A site built from beta strands and a polar loop poses an awkward chemical problem: a binder has to cover exposed aromatic rings while satisfying charges and backbone groups that would otherwise pair with water. That was the task for a 70-residue helical minibinder facing a DUF961 family protein from Staphylococcaceae. All structures and binding outcomes here were predictions, with no experimental measurements behind them.

The target was: MKPVLDIEKTLGELNFMGVDEKYKYENGERTNQVQYAYKLSSREQGEQITVKTPNKVEMDYLQKCELVNADCNIYVQSNGNFSTVAYSFSAEDIKPIGVKTEVKQPGK

The starting binder was: SDIADLYKAMYEQFKKLLEEYKEKNGGGVSEEEAEKLAVKFLSKYKDQLDDNDFNIFMDVFIDYVKRVLS

Co-folded model of the target and the binder:
């Protein structure tokens, strides 16, 4: 069981930098299935991260967003004088925050 | 763990491959070329990786290529 990690709180505010299409691989071979690699800036990390999602979401450059059901796989190995780290972020969905979505009046 | 040891071995070999590639071709690779380099390398390990790990390492190694060859 991996540690409990609230990736959304850990990464803090995320801003959209770009998106690329990536092919999913099965048995070492490329399939026709496309995943979307979102390049996001993280204020808390001070760096850009990449998060894969199954669906594309339209966003403007630097638009704030949040991840839905994010996950991270981390592999760390030490080799005497240094460590190597590999991690991959994924999410079920990505939601823009503060977009030009009309404010809905709540039905009371 | 076995997967962490495998990652270490793959990382060290891939690093050497990219250093040689950079010496011969210089920097500046497209996303497509980065993917080709990663899949060609990782295919040698496909019997040791399930599909989930294979795709994770594809992501990791593509990003590594873009950092090293940018």
């Amino acid at each position: 069981m991996k540690p409990v990690l609230d990736i959304e709180k850990t990464l803090g505010e995320l801003n959209f930098m770009g998106v690329d299409e990536k092919y999913k691989y099965e048995n070492g071979e490329r399939t026709n299935q496309v995943q979307y690699a979102y390049k996001l800036s993280s204020r808390e990390q001070g760096e850009q991260i990449t998060v894969k999602t199954p669906n594309k979401v339209e966003m403007d450059y630097l638009q704030k967003c949040e991840l839905v059901n994010a996950d991270c796989n981390i592999y760390v190995q030490s080799n005497g004088n240094f460590s190597t780290v590999a991690y991959s972020f994924s999410a079920e969905d990505i939601k823009p925050i503060g977009v030009k979505t009309e404010v809905k009046q709540p039905g009371k | 763990s076995d997967i962490a040891d495998l990652y270490k071995a793959m990382y060290e070999q891939f690093k050497k491959l990219l250093e040689e590639y950079k010496e011969k071709n210089g920097g500046g690779v497209s996303e497509e070329e980065a993917e080709k380099l990663a899949v060609k390398f990782l295919s040698k390990y496909k019997d040791q990786l399930d599909d989930n790990d294979f795709n994770i390492f594809m992501d990791v190694f593509i990003d590594y290529v873009k950092r090293v060859l940018s």

Each variant was made from the best design so far, which I'll call the baseline, and every edit was in the binder.

First came Ala4 to Asn with Ile56 to Asn, and predicted affinity improved. In helix 1, Ala4 had only grazed the target, whereas Asn4 hydrogen-bonded to the backbone of target Val76. In helix 3, Ile56 had rested against target Asn73 and Ser88, while Asn56 hydrogen-bonded to target Lys52, Tyr75 and Ser88. Amides probably suited these polar surroundings, though I can't divide the credit. Both edits were kept.

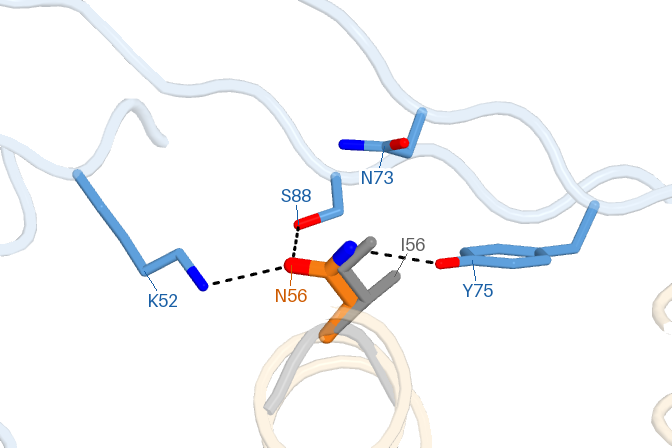
Ile56 to Asn is shown with target Lys52, Asn73, Tyr75 and Ser88, the old side chain in gray, the new in orange and the target residues in blue. Only one of the repeated predictions is pictured each time, with dashes for its possible hydrogen bonds; the description keeps to bonds found in a majority of the models.

Relative to that baseline, Lys46 to Arg with Asp51 to Leu made a poorer predicted binder. Arg46, in helix 2, gave up contact with target Gly28 but hydrogen-bonded to the backbone of target Asn27. Leu51, in helix 3, still touched target Glu26 but lacked the aspartate's bond to that Asn27 backbone. Losing this polar partner may have been the cost, and neither edit stayed.

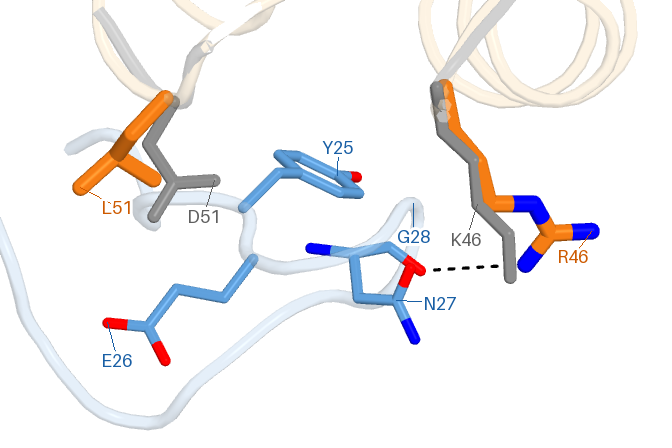
Asp51 to Leu and Lys46 to Arg are shown with target Tyr25, Glu26, Asn27 and Gly28.

Ile3 to Met with Glu35 to Arg gave what was likely a poorer binder than the baseline. Ile3, in helix 1, had leaned on target Tyr75, while methionine found no lasting contact. Arg35, in helix 2, kept a hydrogen bond to target Tyr25 and reached Tyr23, but brought positive charge near target Arg30. Lost packing or repulsion could explain why the pair was discarded.

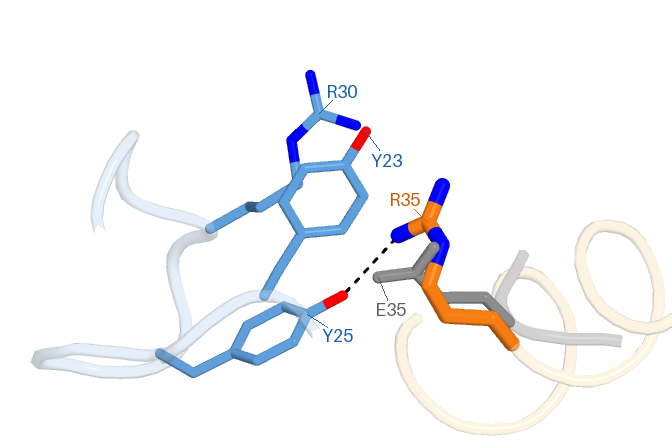
Glu35 to Arg is shown with target Tyr23, Tyr25 and Arg30.

Basically, Tyr7 to Val with Asp59 to Glu pushed predicted binding downward. The helix 1 tyrosine had spanned target Tyr75, Val76, Gln77 and Ala86, whereas little valine scarcely reached Gln77, and binder Asn4 lost its backbone bond too. Glu59, in helix 3, kept the salt bridge to target Lys52 but not the one to Lys22. I suspect the missing ring, though either edit could have hurt, and both were dropped.

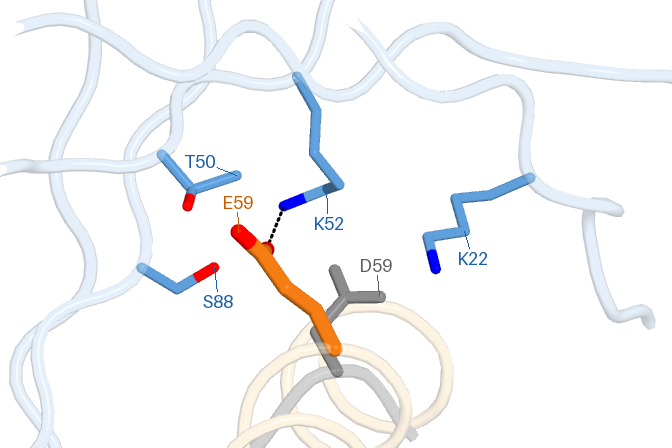
Asp59 to Glu is shown with target Lys22, Thr50, Lys52 and Ser88.

With Lys8 to Ser and Ile62 to Glu in place, the binder was predicted to outperform the baseline. Ser8, in helix 1, preserved the lysine's contacts with target Gln77 and the Ser78 backbone. Ile62, in helix 3, had made no regular contact, but glutamate formed a salt bridge with target Lys22, as binder Asp59 lost its own. That pairing plausibly helped, although it wasn't tested alone. Both edits went forward.

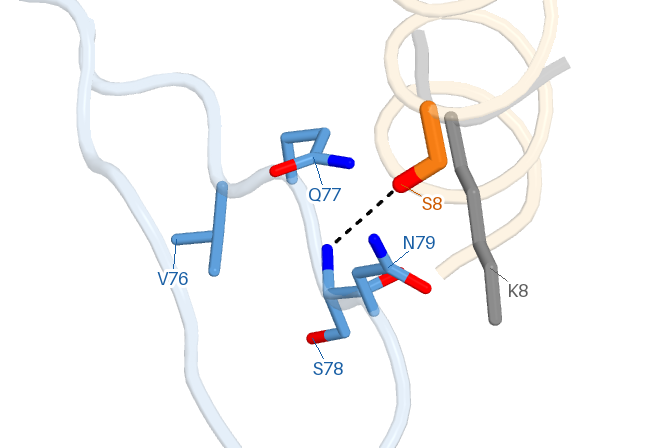
Lys8 to Ser is shown with target Val76, Gln77, Ser78 and Asn79.

If I had to sum up the prediction for Asn55 to Ser with Asp59 to Pro, it'd be far worse. Asn55 had bonded to the backbone of target Tyr25, and Asp59 had paired with target Lys52. The variant couldn't be placed reliably on the target, leaving no new contacts to read. Proline lacks a backbone amide hydrogen and may have disrupted helix 3, where both edits sat. The baseline stood.

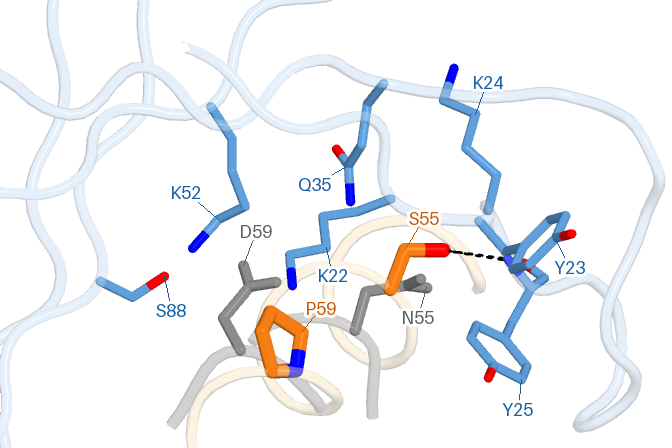
Asn55 to Ser and Asp59 to Pro are shown with target residues including Lys22, Tyr25, Lys52 and Ser88.

Next came Tyr11 to Met with Ser70 to Gln, and computed affinity improved. Met11, in helix 1, lay against target Gln77 as tyrosine had, and the terminal residue stayed off the interface, so their own contacts explained little. Elsewhere, binder Ser8 gained a hydrogen bond to the target's Val76 backbone, and binder Lys15 gained one to Gln77. Perhaps flexible methionine let the helix settle better. Both edits joined the baseline.

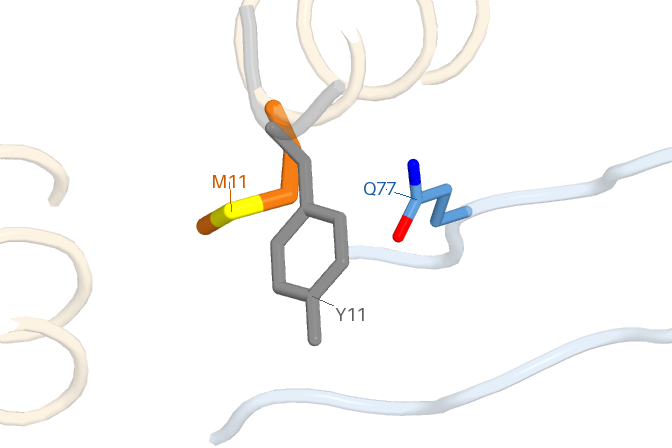
Tyr11 to Met is shown with target Gln77.

Relative to this baseline, Lys15 to Arg with Glu19 to Ala made an equivalent predicted binder. Both sat in helix 1, where arginine reproduced the lysine's hydrogen bond to target Gln77 and position 19 had no consistent partner either way. One donor apparently stood in for another, and neither edit was adopted.

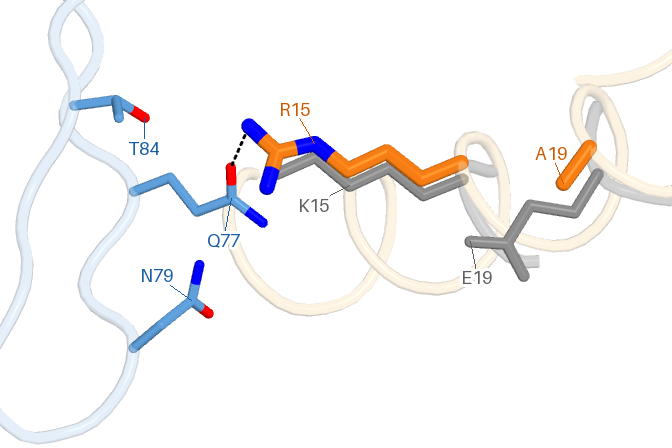
Lys15 to Arg and Glu19 to Ala are shown with target Gln77, Asn79 and Thr84.

Gly27 to Lys with Gln48 to Phe left the binder likely on par with the baseline. These positions, in a loop and helix 2 respectively, didn't engage the target before or after. The added charge and ring presumably had nothing to grip, and they weren't retained.

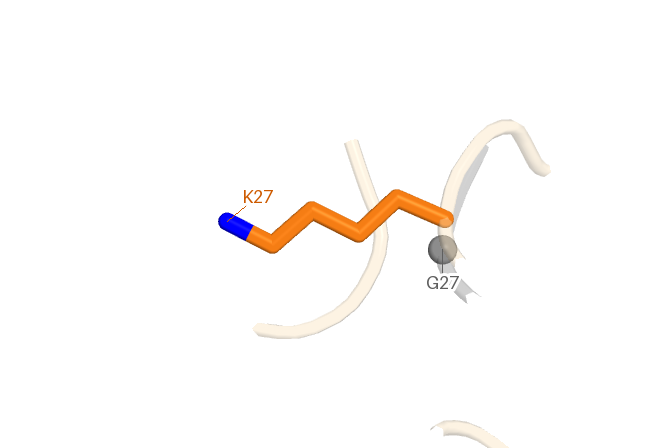
Gly27 to Lys is shown, with no target residue near enough to draw.

Basically, Tyr7 to Gln with Asp53 to Pro pushed predicted binding sharply downward. The edits removed the ring lying along target Tyr75, Val76 and Gln77, and the helix 3 carboxylate bonded to Tyr75. No trustworthy arrangement of the complex emerged, so lost packing and a proline-strained helix were only possible explanations. Both edits were rejected.

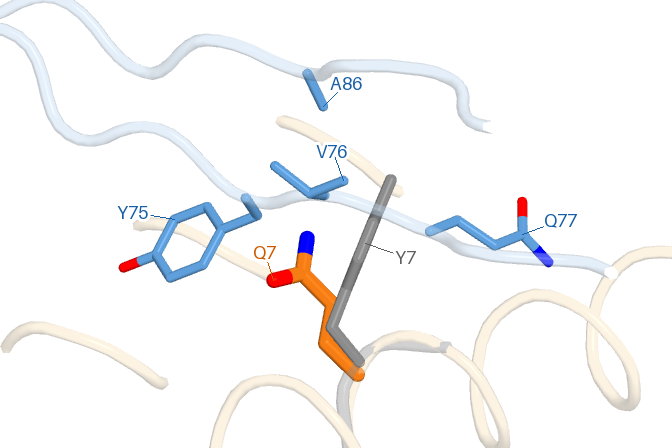
Tyr7 to Gln, laid onto the earlier design's pose, is shown with target Tyr75, Val76, Gln77 and Ala86.

With Ser43 to Lys and Val60 to Ile in place, the binder was expected to match the baseline. Ser43, in helix 2, had brushed target Gly28, while lysine formed a salt bridge with target Glu29. Ile60, in helix 3, added target Tyr75 to the valine's contact with Ala86. Binder Asp59, however, lost its hydrogen bond to target Ser88, perhaps offsetting those gains. The baseline was unchanged.

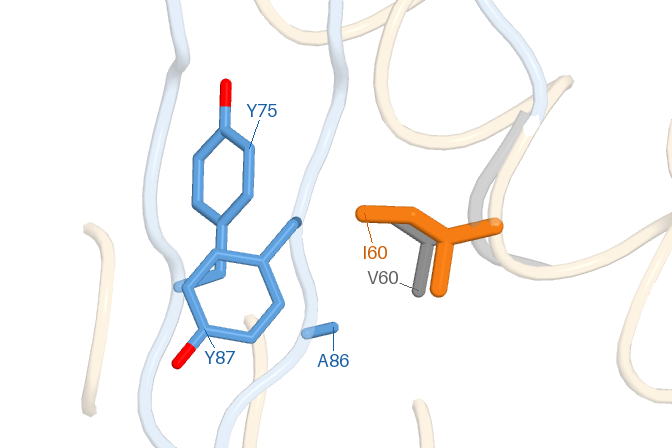
Val60 to Ile is shown with target Tyr75, Ala86 and Tyr87.

If I had to sum up the modelled effect of Glu35 to Asn with Lys46 to Gln in a word, it'd be worse. Gln46 stayed against target Asn27 and Gly28 and even added a backbone hydrogen bond. Asn35, though, lost the glutamate's bond to target Tyr25, probably because it was too short. Neither edit was kept.

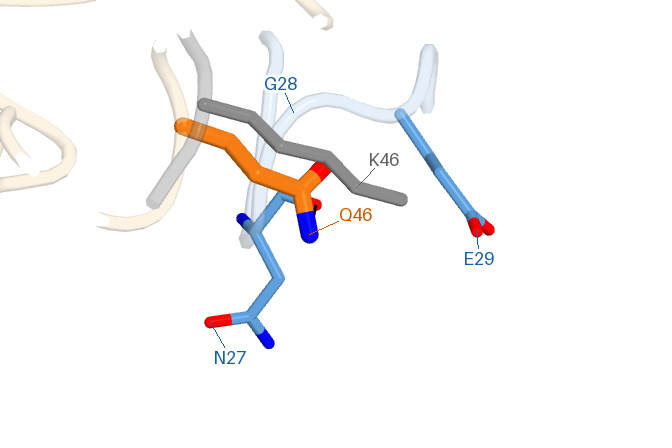
Lys46 to Gln is shown with target Asn27, Gly28 and Glu29.

Then came Asn4 to Val with Lys46 to Tyr, and predicted affinity worsened. Tyr46 touched the same target loop residues as lysine. Valine's side chain couldn't hydrogen-bond to the target's Val76 backbone, and binder Ser8 lost its bond there too, while binder Ile3 and Asp53 lost interactions with target Tyr75. This suggested that Asn4 helped position its neighbours, and the pair was set aside.

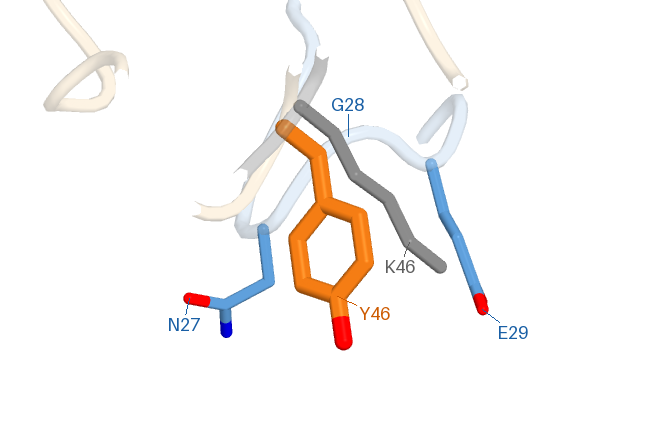
Lys46 to Tyr is shown with target Asn27, Gly28 and Glu29.

Relative to the baseline, Lys15 to Met with Glu62 to Tyr gave about the same computed binding. Met15 surrendered the hydrogen bond to target Gln77, and Tyr62 replaced the salt bridge to target Lys22 with a hydrogen bond and packing. Neither charge seemed essential, unless the edits compensated for each other. They weren't carried forward.

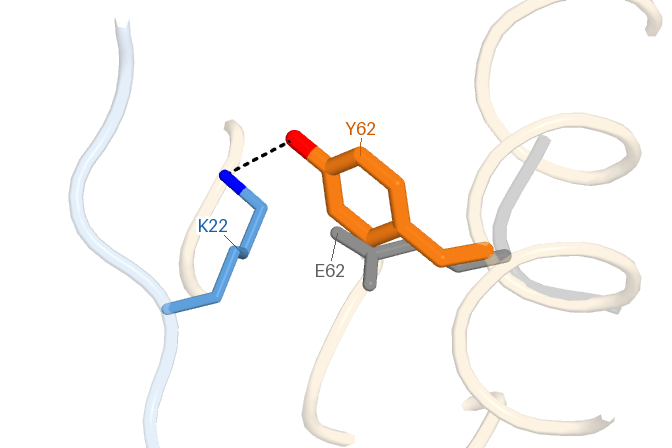
Glu62 to Tyr is shown with target Lys22.

Asn4 to Leu with Asp51 to Ile gave what was likely a much poorer binder. Leu4 lay against target Tyr75 and Ile51 against target Glu26, but the original hydrogen bonds to the target backbone at Val76 and Asn27 were gone. Hydrocarbon contact apparently couldn't replace these polar anchors on the strand and loop, and the baseline held.

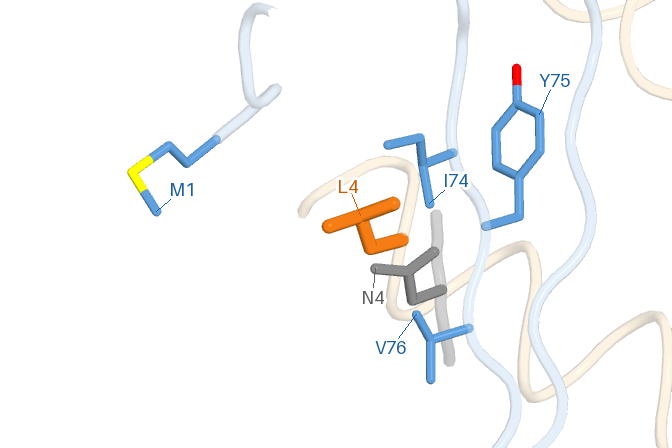
Asn4 to Leu is shown with target Met1, Ile74, Tyr75 and Val76.

Basically, Tyr7 to Ile with Lys46 to Leu pushed modelled binding downward. Leu46 preserved the contacts with target Asn27 and Gly28. Ile7 reached target Tyr75 but no longer Val76 or Gln77, and binder Ser8 and Lys15 lost hydrogen bonds along that strand. A smaller side chain again seemed a poor substitute for the ring, and both edits were dropped.

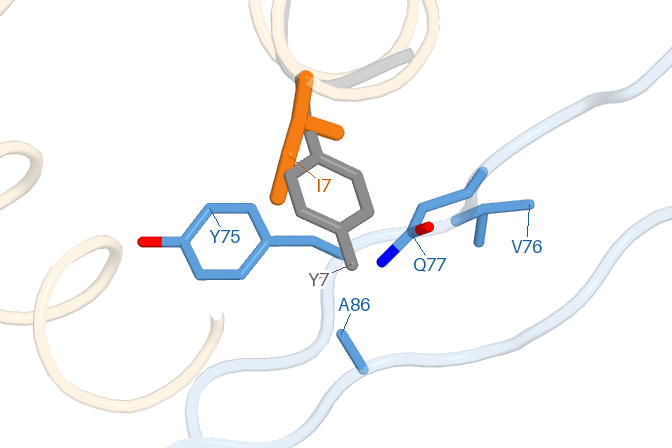
Tyr7 to Ile is shown with target Tyr75, Val76, Gln77 and Ala86.

The best design therefore carried Ala4 to Asn, Lys8 to Ser, Tyr11 to Met, Ile56 to Asn, Ile62 to Glu and Ser70 to Gln. It was predicted to bind far better than the start, with a confidently modelled interface.

Its sequence was: SDINDLYSAMMEQFKKLLEEYKEKNGGGVSEEEAEKLAVKFLSKYKDQLDDNDFNNFMDVFEDYVKRVLQ

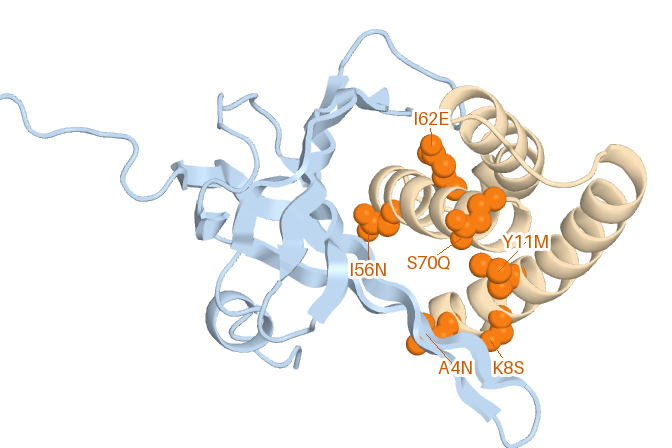
The final complex is shown with the target in pale blue, the binder in pale orange and side chains that differ from the start as orange spheres.

So what did this target want? Since edits always came in pairs, preferences at single positions remained inferences. Along the target strand around Tyr75, the predictions favored a binder with Ile3 for packing, an amide at position 4 to bond the backbone, and a broad tyrosine ring at 7, accompanied by Ser8 and Met11. In binder helix 3, they favored polar Asn56 facing target Lys52, Tyr75 and Ser88, acidic Asp59 near the target lysines, and glutamate or tyrosine at 62 to engage target Lys22.

Around target Tyr25 and its loop, the predictions favored keeping the binder's hydrogen-bonding Glu35, Asp51 and Asn55, along with Lys46, while the unedited Val39, Phe54 and Met58 covered the ring. They argued against prolines in helix 3, a smaller residue at 7, positive charge beside target Arg30, and hydrocarbon side chains in place of those that bonded to the target's backbone.